# Nanobody variants against a Dabb family protein

The target was a Dabb family protein from Bacillaceae.

Target sequence: MKHQIEHLVFFKFKEGTQEIDKNELVNRFRSLEGNIPGLESVSVGLNTTVEQEFADYEFGMRMLFENREMLAAYQLHPNHLEAVQLVGDIVDDVALVDFEISKL

Starting nanobody, numbered sequentially along the chain: QVQLQESGGGLVQAGGSLRLSCAASGRTDSIKQMGWFRQAPGKEREFVATIELKTDYEYYTDSVKGRFTISRDNAKNTVYLQMNSLKPDDTAVYYCAARDVSPGRNGAFKINNYWGQGTQVTVSS

Here is the predicted structure of the unmutated complex.
Amino acid sequence: MKHQIEHLVFFKFKEGTQEIDKNELVNRFRSLEGNIPGLESVSVGLNTTVEQEFADYEFGMRMLFENREMLAAYQLHPNHLEAVQLVGDIVDDVALVDFEISKL
Amino acid sequence: QVQLQESGGGLVQAGGSLRLSCAASGRTDSIKQMGWFRQAPGKEREFVATIELKTDYEYYTDSVKGRFTISRDNAKNTVYLQMNSLKPDDTAVYYCAARDVSPGRNGAFKINNYWGQGTQVTVSS
Repeated sequence: MKHQIEHLVFFKFKEGTQEIDKNELVNRFRSLEGNIPGLESVSVGLNTTVEQEFADYEFGMRMLFENREMLAAYQLHPNHLEAVQLVGDIVDDVALVDFEISKL
Repeated sequence: QVQLQESGGGLVQAGGSLRLSCAASGRTDSIKQMGWFRQAPGKEREFVATIELKTDYEYYTDSVKGRFTISRDNAKNTVYLQMNSLKPDDTAVYYCAARDVSPGRNGAFKINNYWGQGTQVTVSS
């Protein structure tokens, strides 16, 4: 049985990061949909949580991969590197959660 | 910086074998993953195989499973692609890739990807 992979990514931005740069990062990751083999969908955005106690991560992203192999290939893909270079410039902390889901 | 140098390409008849090598040099202590992509004329660069260096877990694209094997030499920061039962459809420039993940300040990470210049593999019928 083949399992899809949910790849969840959360960022905290460096102090002083401008809103235009945060939105550029959102747009950069959103643009990967349709351009990475085995990446089936991307949902990404800035945190709109009203309760500040729970708003530590300012950026959230969900990527659905066809299987583990395609996630591993994505990590080496040139378009991933381009997005990651921007991450290095403006992101202070990263949290990742990966889990399998079964196709029905 | 990391530099990648591929070798081992060449011309081989269908059904034959080749072994590609990719040597990593420079600041290699933070490389976490290495792998191979290929690009045939008129096609996009496509994933072939990758190995995670901490776990030695291997991943392959479907069209090469059972025919290609990725491996590494721990002492030399070198990965290999053993290509058996080669088909004309395997003809491409093969590129080595490496993913470097370094610890940053405050728990952050710095991620870089590196590419070699490619080595030609040609499989004749």

All structures and changes in binding came from computation, not from measurement.

## CDR3 and the target strand

Benchmarked against the starting design, the F109V+N112E variant ranked about equally for predicted binding. Neither Phe nor Val at CDR3 position 109 touched the target steadily, and Glu112 gave up only a glancing contact with target Leu81. The starting design remained the current lead.

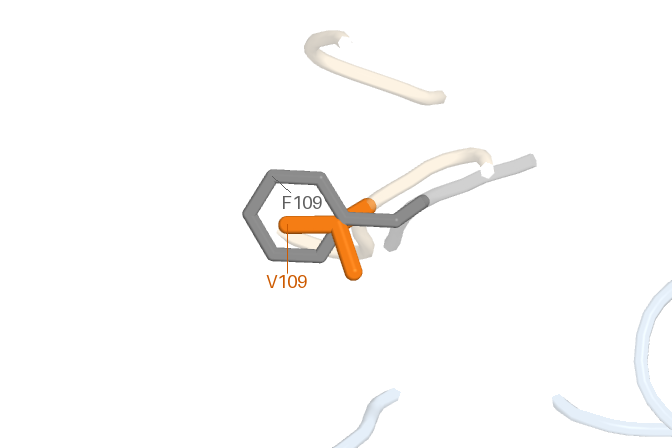
F109V, with no target residue near enough to draw; in these close-ups old side chains are gray, new ones orange and target residues blue. Throughout, dashed lines are the polar contacts of just the one model drawn; a bond that most other predictions lack is treated as absent in the text.

M34T+P103R+K110H likely favored complex formation by a wide margin and became the current lead. In CDR3, Pro103 had made no lasting contact, whereas Arg103 formed a salt bridge with target Asp93 and a hydrogen bond to the backbone of target Val94. Binder Phe109 also settled against target Val87, Val91 and Val94. Position 34 still grazed target Leu76, and position 110 stayed unengaged. The long, cationic arginine plausibly anchored the loop to this acidic strand, although its effect was not isolated.

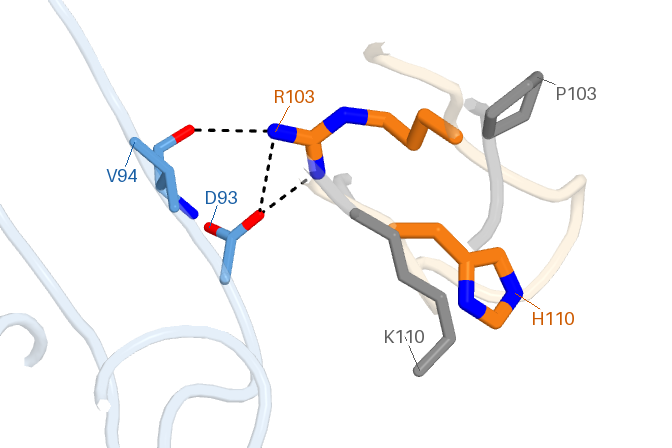
P103R and K110H with target Asp93 and Val94.

## CDR2, CDR3 and the helical face

Carrying Y59Q+R99Q+N112F, the binder was predicted to interact far more weakly than the current lead, which was retained. In CDR2, Tyr59 had rested on target Arg68, Glu69 and Ala72. In CDR3, Arg99 had packed against and hydrogen-bonded to target Gln75, while Asn112 had brushed target Val84. The variant had no reliable placement, so its contacts could not be compared.

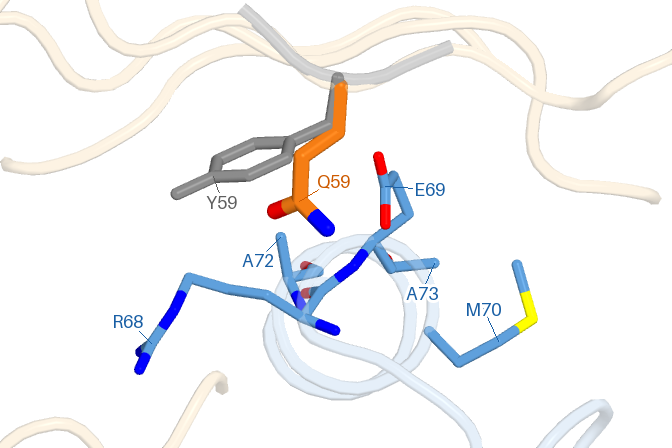
Y59Q, overlaid on the earlier pose, with target Arg68, Glu69, Met70, Ala72 and Ala73.

With E52Y+A108G, binding was expected to be better, and this variant became the current lead. Glu52 in CDR2 had been idle, but Tyr52 packed on target Ala72 and Gln75 and hydrogen-bonded to Gln75. A ring with a polar tip seemed suited to a small hydrophobic residue beside an amide. Gly108 in CDR3 came lightly against target Lys14 and Gly88. Binder Asp62 gained a salt bridge with target Lys2, and binder Asn113 a hydrogen bond to the target Leu76 backbone. In exchange, binder Arg99 lost its hydrogen bond, and binder Phe109 left target Val87 and Val91.

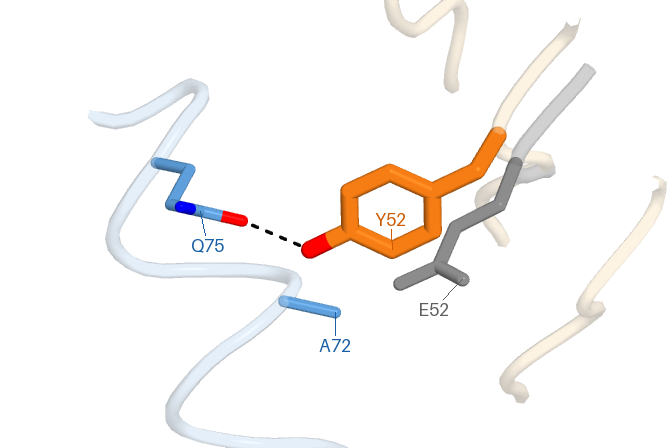
E52Y with target Ala72 and Gln75.

When T34M+Y52R+N113H was introduced, the modelled complex was much weaker, and the lead was kept. Arg52 preserved the hydrogen bond to target Gln75 but lost the ring's packing. In CDR3, His113 moved its hydrogen bond from the target Leu76 backbone to that of Gln75 and added contacts with target Leu76 and His80. Met34 in CDR1 remained peripheral. The added contacts may not have compensated for the missing tyrosine.

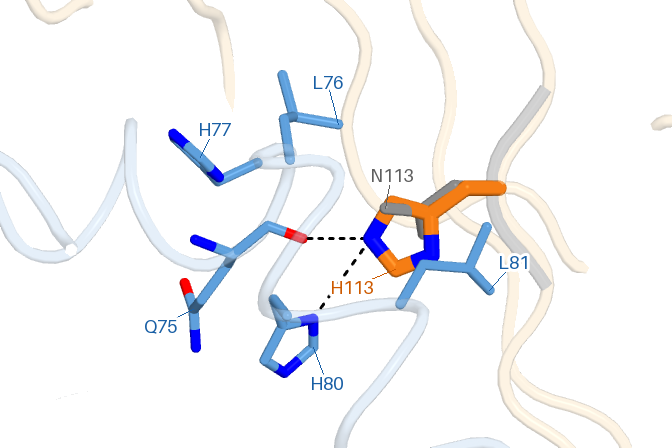
N113H with target Gln75, Leu76, His77, His80 and Leu81.

Against the current lead, T50Y+R99N ranked far lower for predicted binding and was dropped. Thr50 in CDR2 had packed on target Ala72, and Arg99 on target Gln75. A bulky ring may have crowded the helix, but the variant yielded no dependable pose to confirm this.

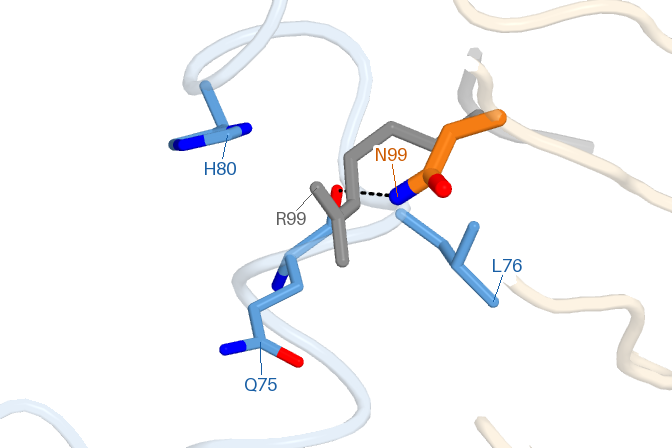
R99N with target Gln75, Leu76 and His80.

Y52V+F109W likely disfavored complex formation strongly and was set aside. Val52 made no stable contact with the helix, while Trp109 traded side-chain packing on target Val94 for backbone hydrogen bonds to target Asp93 and Val94. The binder shifted, so that its Asp62 left target Lys2 and approached the like-charged target Glu69. Binder Ile111 and Asn113 also lost their holds on target Val84 and Leu76, respectively.

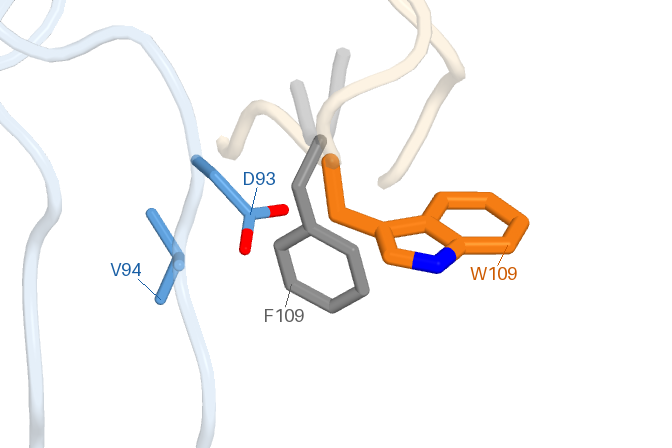
F109W with target Asp93 and Val94, the old binder overlaid on the new pose.

## Around target Ala72, Gln75 and Leu76

Carrying A98L+R99S, the binder formed a weaker predicted interaction than the lead, which stayed in place. Leu98 in CDR3 merely skimmed target Leu76, as alanine had. Ser99 no longer packed on target Gln75, presumably lacking arginine's reach, and binder Asn113 lost its hydrogen bond to the target Leu76 backbone.

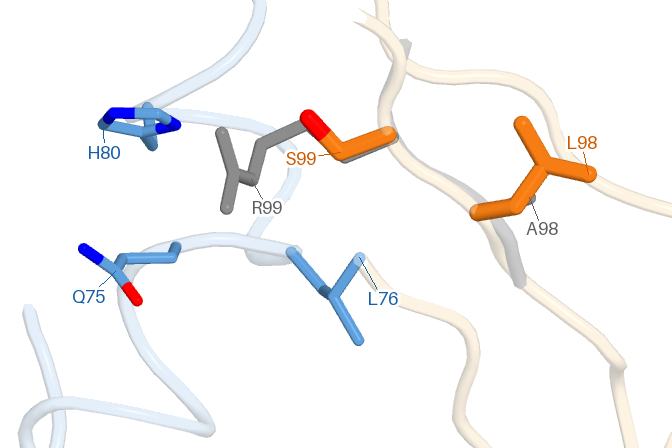
R99S and A98L with target Gln75, Leu76 and His80.

With T50I+Y52D+Y59W, binding was likely to be far poorer, so the lead was unchanged. All three original CDR2 residues had packed on target Ala72. Aspartate removed the ring at 52, while isoleucine and tryptophan added bulk nearby. No convincing pose emerged to distinguish these effects.

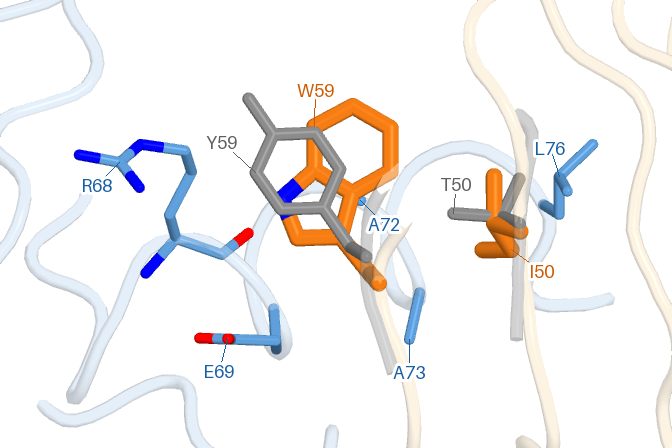
Y59W and T50I with target Arg68, Glu69, Ala72, Ala73 and Leu76.

When Y59G+A98G was introduced, the predicted complex was about as tight, and the lead was not replaced. Gly59 retained only a faint contact with target Glu69, and position 98 still grazed target Leu76. Binder Tyr57, however, now packed on target Arg68, perhaps making up for the lost ring. Tyr59 was therefore dispensable in this setting.

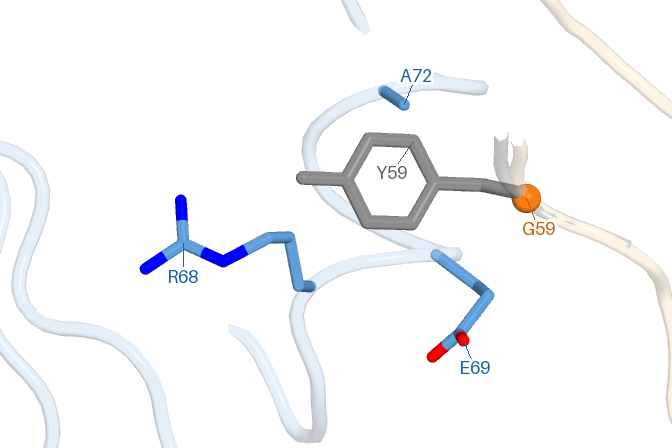
Y59G with target Arg68, Glu69 and Ala72.

Compared with the current lead, Y52L+R99N ranked far lower for predicted binding and was discarded. It replaced both binder side chains that had packed on target Gln75, and leucine could not supply tyrosine's hydrogen bond. The variant could not be positioned with confidence.

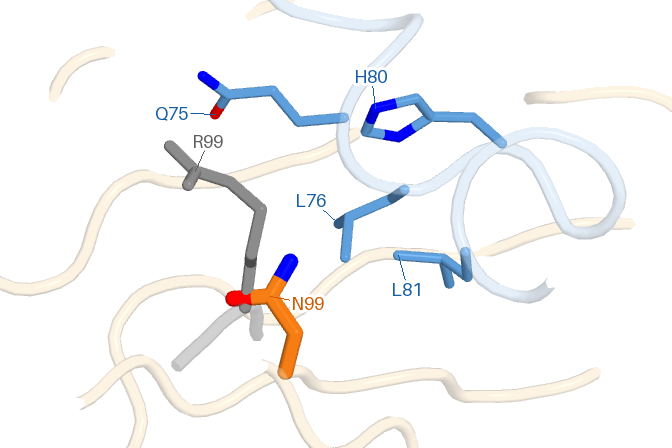
R99N with target Gln75, Leu76, His80 and Leu81.

R99N+G108F likely disfavored complex formation and was not adopted. Asn99 exchanged packing on target Gln75 for a hydrogen bond to its backbone and packing on target Leu76. Phe108 lay against target Lys14, which glycine had only brushed. These contacts did not readily explain the decline, but they showed that Asn99 could be compatible with a defined pose.

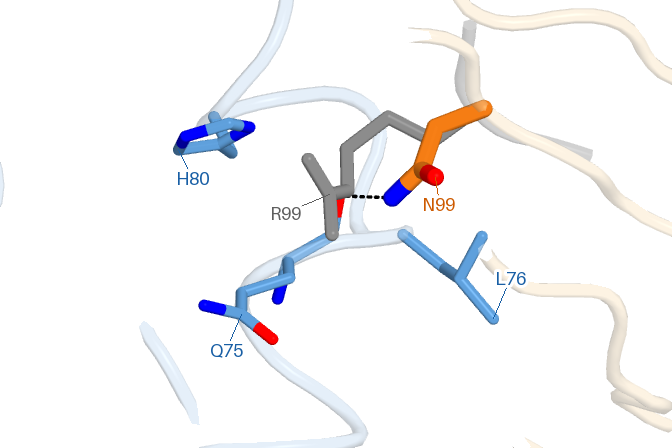
R99N with target Gln75, Leu76 and His80.

## CDR3 positions 109 to 113 and their CDR2 partners

Carrying Y52E+N113K, the binder was predicted to interact far more weakly, and the lead stood. Glu52 was again unengaged. Lys113 still packed on target Leu81 but lacked asparagine's hydrogen bond to the target Leu76 backbone. The salt bridge from binder Asp62 to target Lys2 also disappeared.

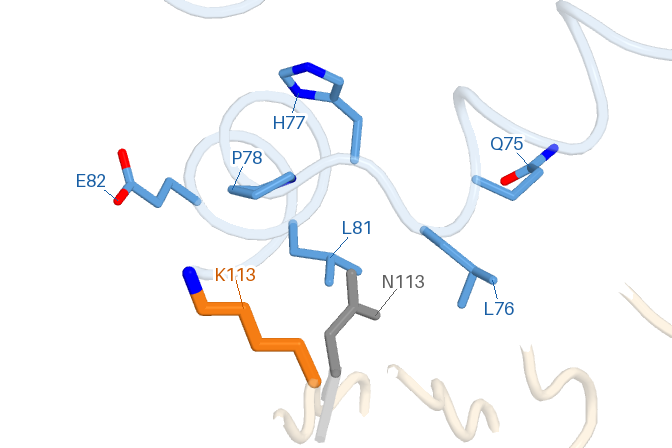
N113K with target Gln75, Leu76, His77, Pro78, Leu81 and Glu82.

With Y59E+N112Y, binding was expected to be much poorer, and the variant was rejected. Glu59 would have put a negative charge near target Glu69, while Tyr112 added bulk where asparagine had scarcely reached target Leu81. Either could have contributed, but no trustworthy pose was obtained.

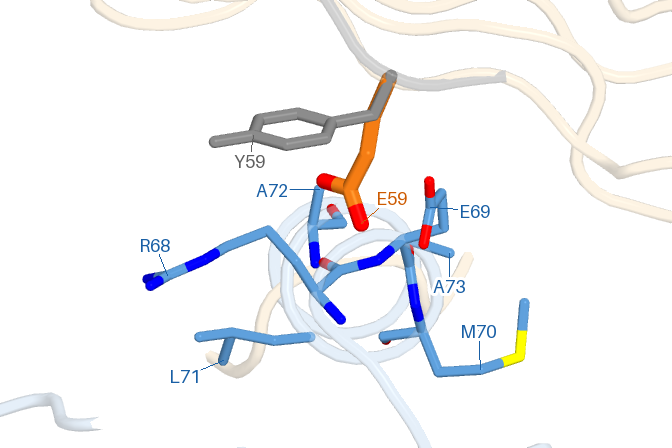
Y59E, overlaid on the earlier pose, with target Arg68, Glu69, Met70, Leu71, Ala72 and Ala73.

When Y52E+F109Q was introduced, the modelled complex was far weaker, leaving the lead in place. Position 52 lost its grip on the helix, and Gln109 made backbone hydrogen bonds to target Asp93 and Val94 instead of packing. As with Y52V+F109W, the binder shifted and its Asp62 moved from target Lys2 toward Glu69. Such different side chains at 109 giving the same bonds suggested that those bonds reflected the altered pose.

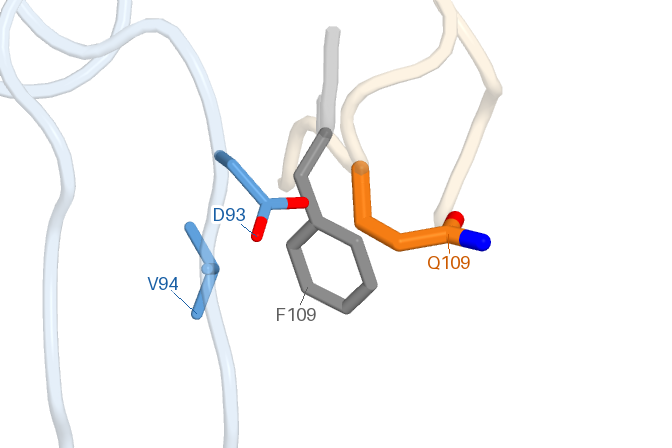
F109Q with target Asp93 and Val94, the old binder overlaid on the new pose.

Benchmarked against the lead, G35R+N112Y+N113D ranked far lower for predicted binding and was not kept. Gly35 in CDR1 had bordered target Leu76, an unpromising site for a large charged group. Asp113 lacked the amide with which asparagine could donate a hydrogen bond to the target backbone, and position 112 was again aromatic. Without a reliable pose, these explanations remained tentative.

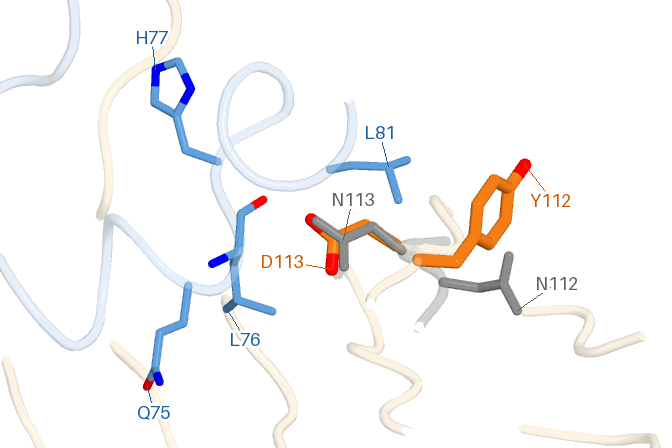
N113D and N112Y, overlaid on the earlier pose, with target Gln75, Leu76, His77 and Leu81.

F109V+N112E, made this time on the current lead, likely favored complex formation and was carried forward. Val109 packed on target Val91 as well as Val94, whereas phenylalanine had reached only Val94. Glu112 relinquished a slight contact with target Leu81. Binder Gly108 formed backbone hydrogen bonds with target Asp92, and binder Arg103 regained its bond to the target Val94 backbone. The same pair had been neutral in the starting design, suggesting that its benefit depended on earlier substitutions bringing CDR3 against the strand.

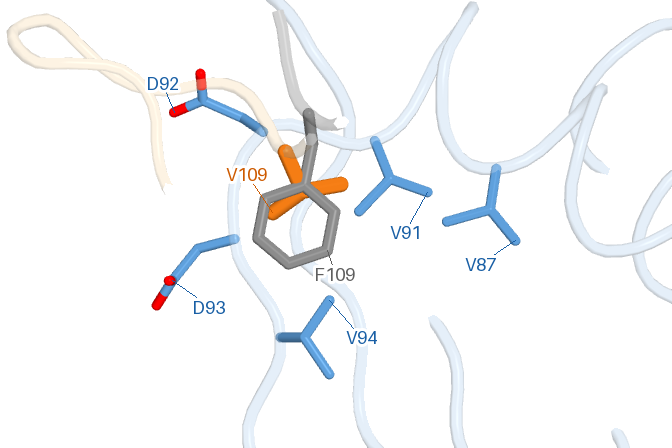
F109V with target Val87, Val91, Asp92, Asp93 and Val94.

## The complete interface

The best design carried M34T+E52Y+P103R+A108G+F109V+K110H+N112E. Its predicted binding was far better than that of the start, with moderate confidence in the modelled interface.

Final sequence: QVQLQESGGGLVQAGGSLRLSCAASGRTDSIKQTGWFRQAPGKEREFVATIYLKTDYEYYTDSVKGRFTISRDNAKNTVYLQMNSLKPDDTAVYYCAARDVSRGRNGGVHIENYWGQGTQVTVSS

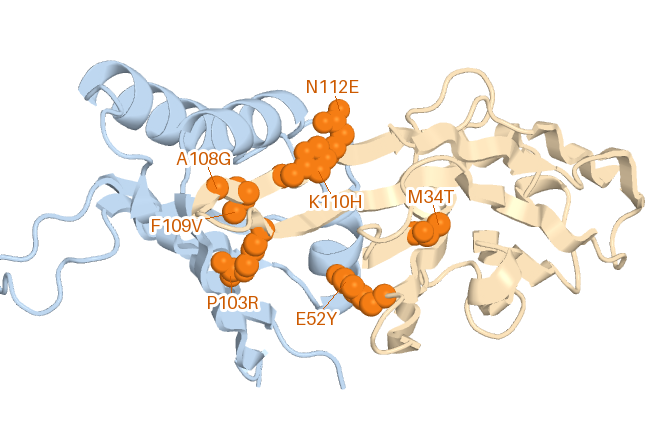
The final complex, with the target pale blue, the binder pale orange and the side chains that differ from the start as orange spheres.

On the target's helical face, the predictions favored a ring with a polar tip at binder position 52, against target Ala72 and Gln75. They also favored the long Arg99 beside target Gln75 and the neutral Asn113 as a donor to the target backbone. Every variant that replaced one of these three fared worse, although always alongside other substitutions. Binder Gln33, Phe37, Phe47, Ile111 and Trp115 supplied further packing around target Ala73, Leu76, Pro78 and Val84, while binder Asp62 and Lys65 paired with target Lys2 and Glu69. These supporting residues were never varied.

At the strand, the predictions favored a cation at binder position 103 for target Asp93, glycine at 108 beside target Asp92, and a compact hydrophobic residue at 109 for target Val91 and Val94. They argued, less certainly, against aromatic residues at binder position 112, added bulk at 35 or 50, and poses that brought binder Asp62 close to target Glu69.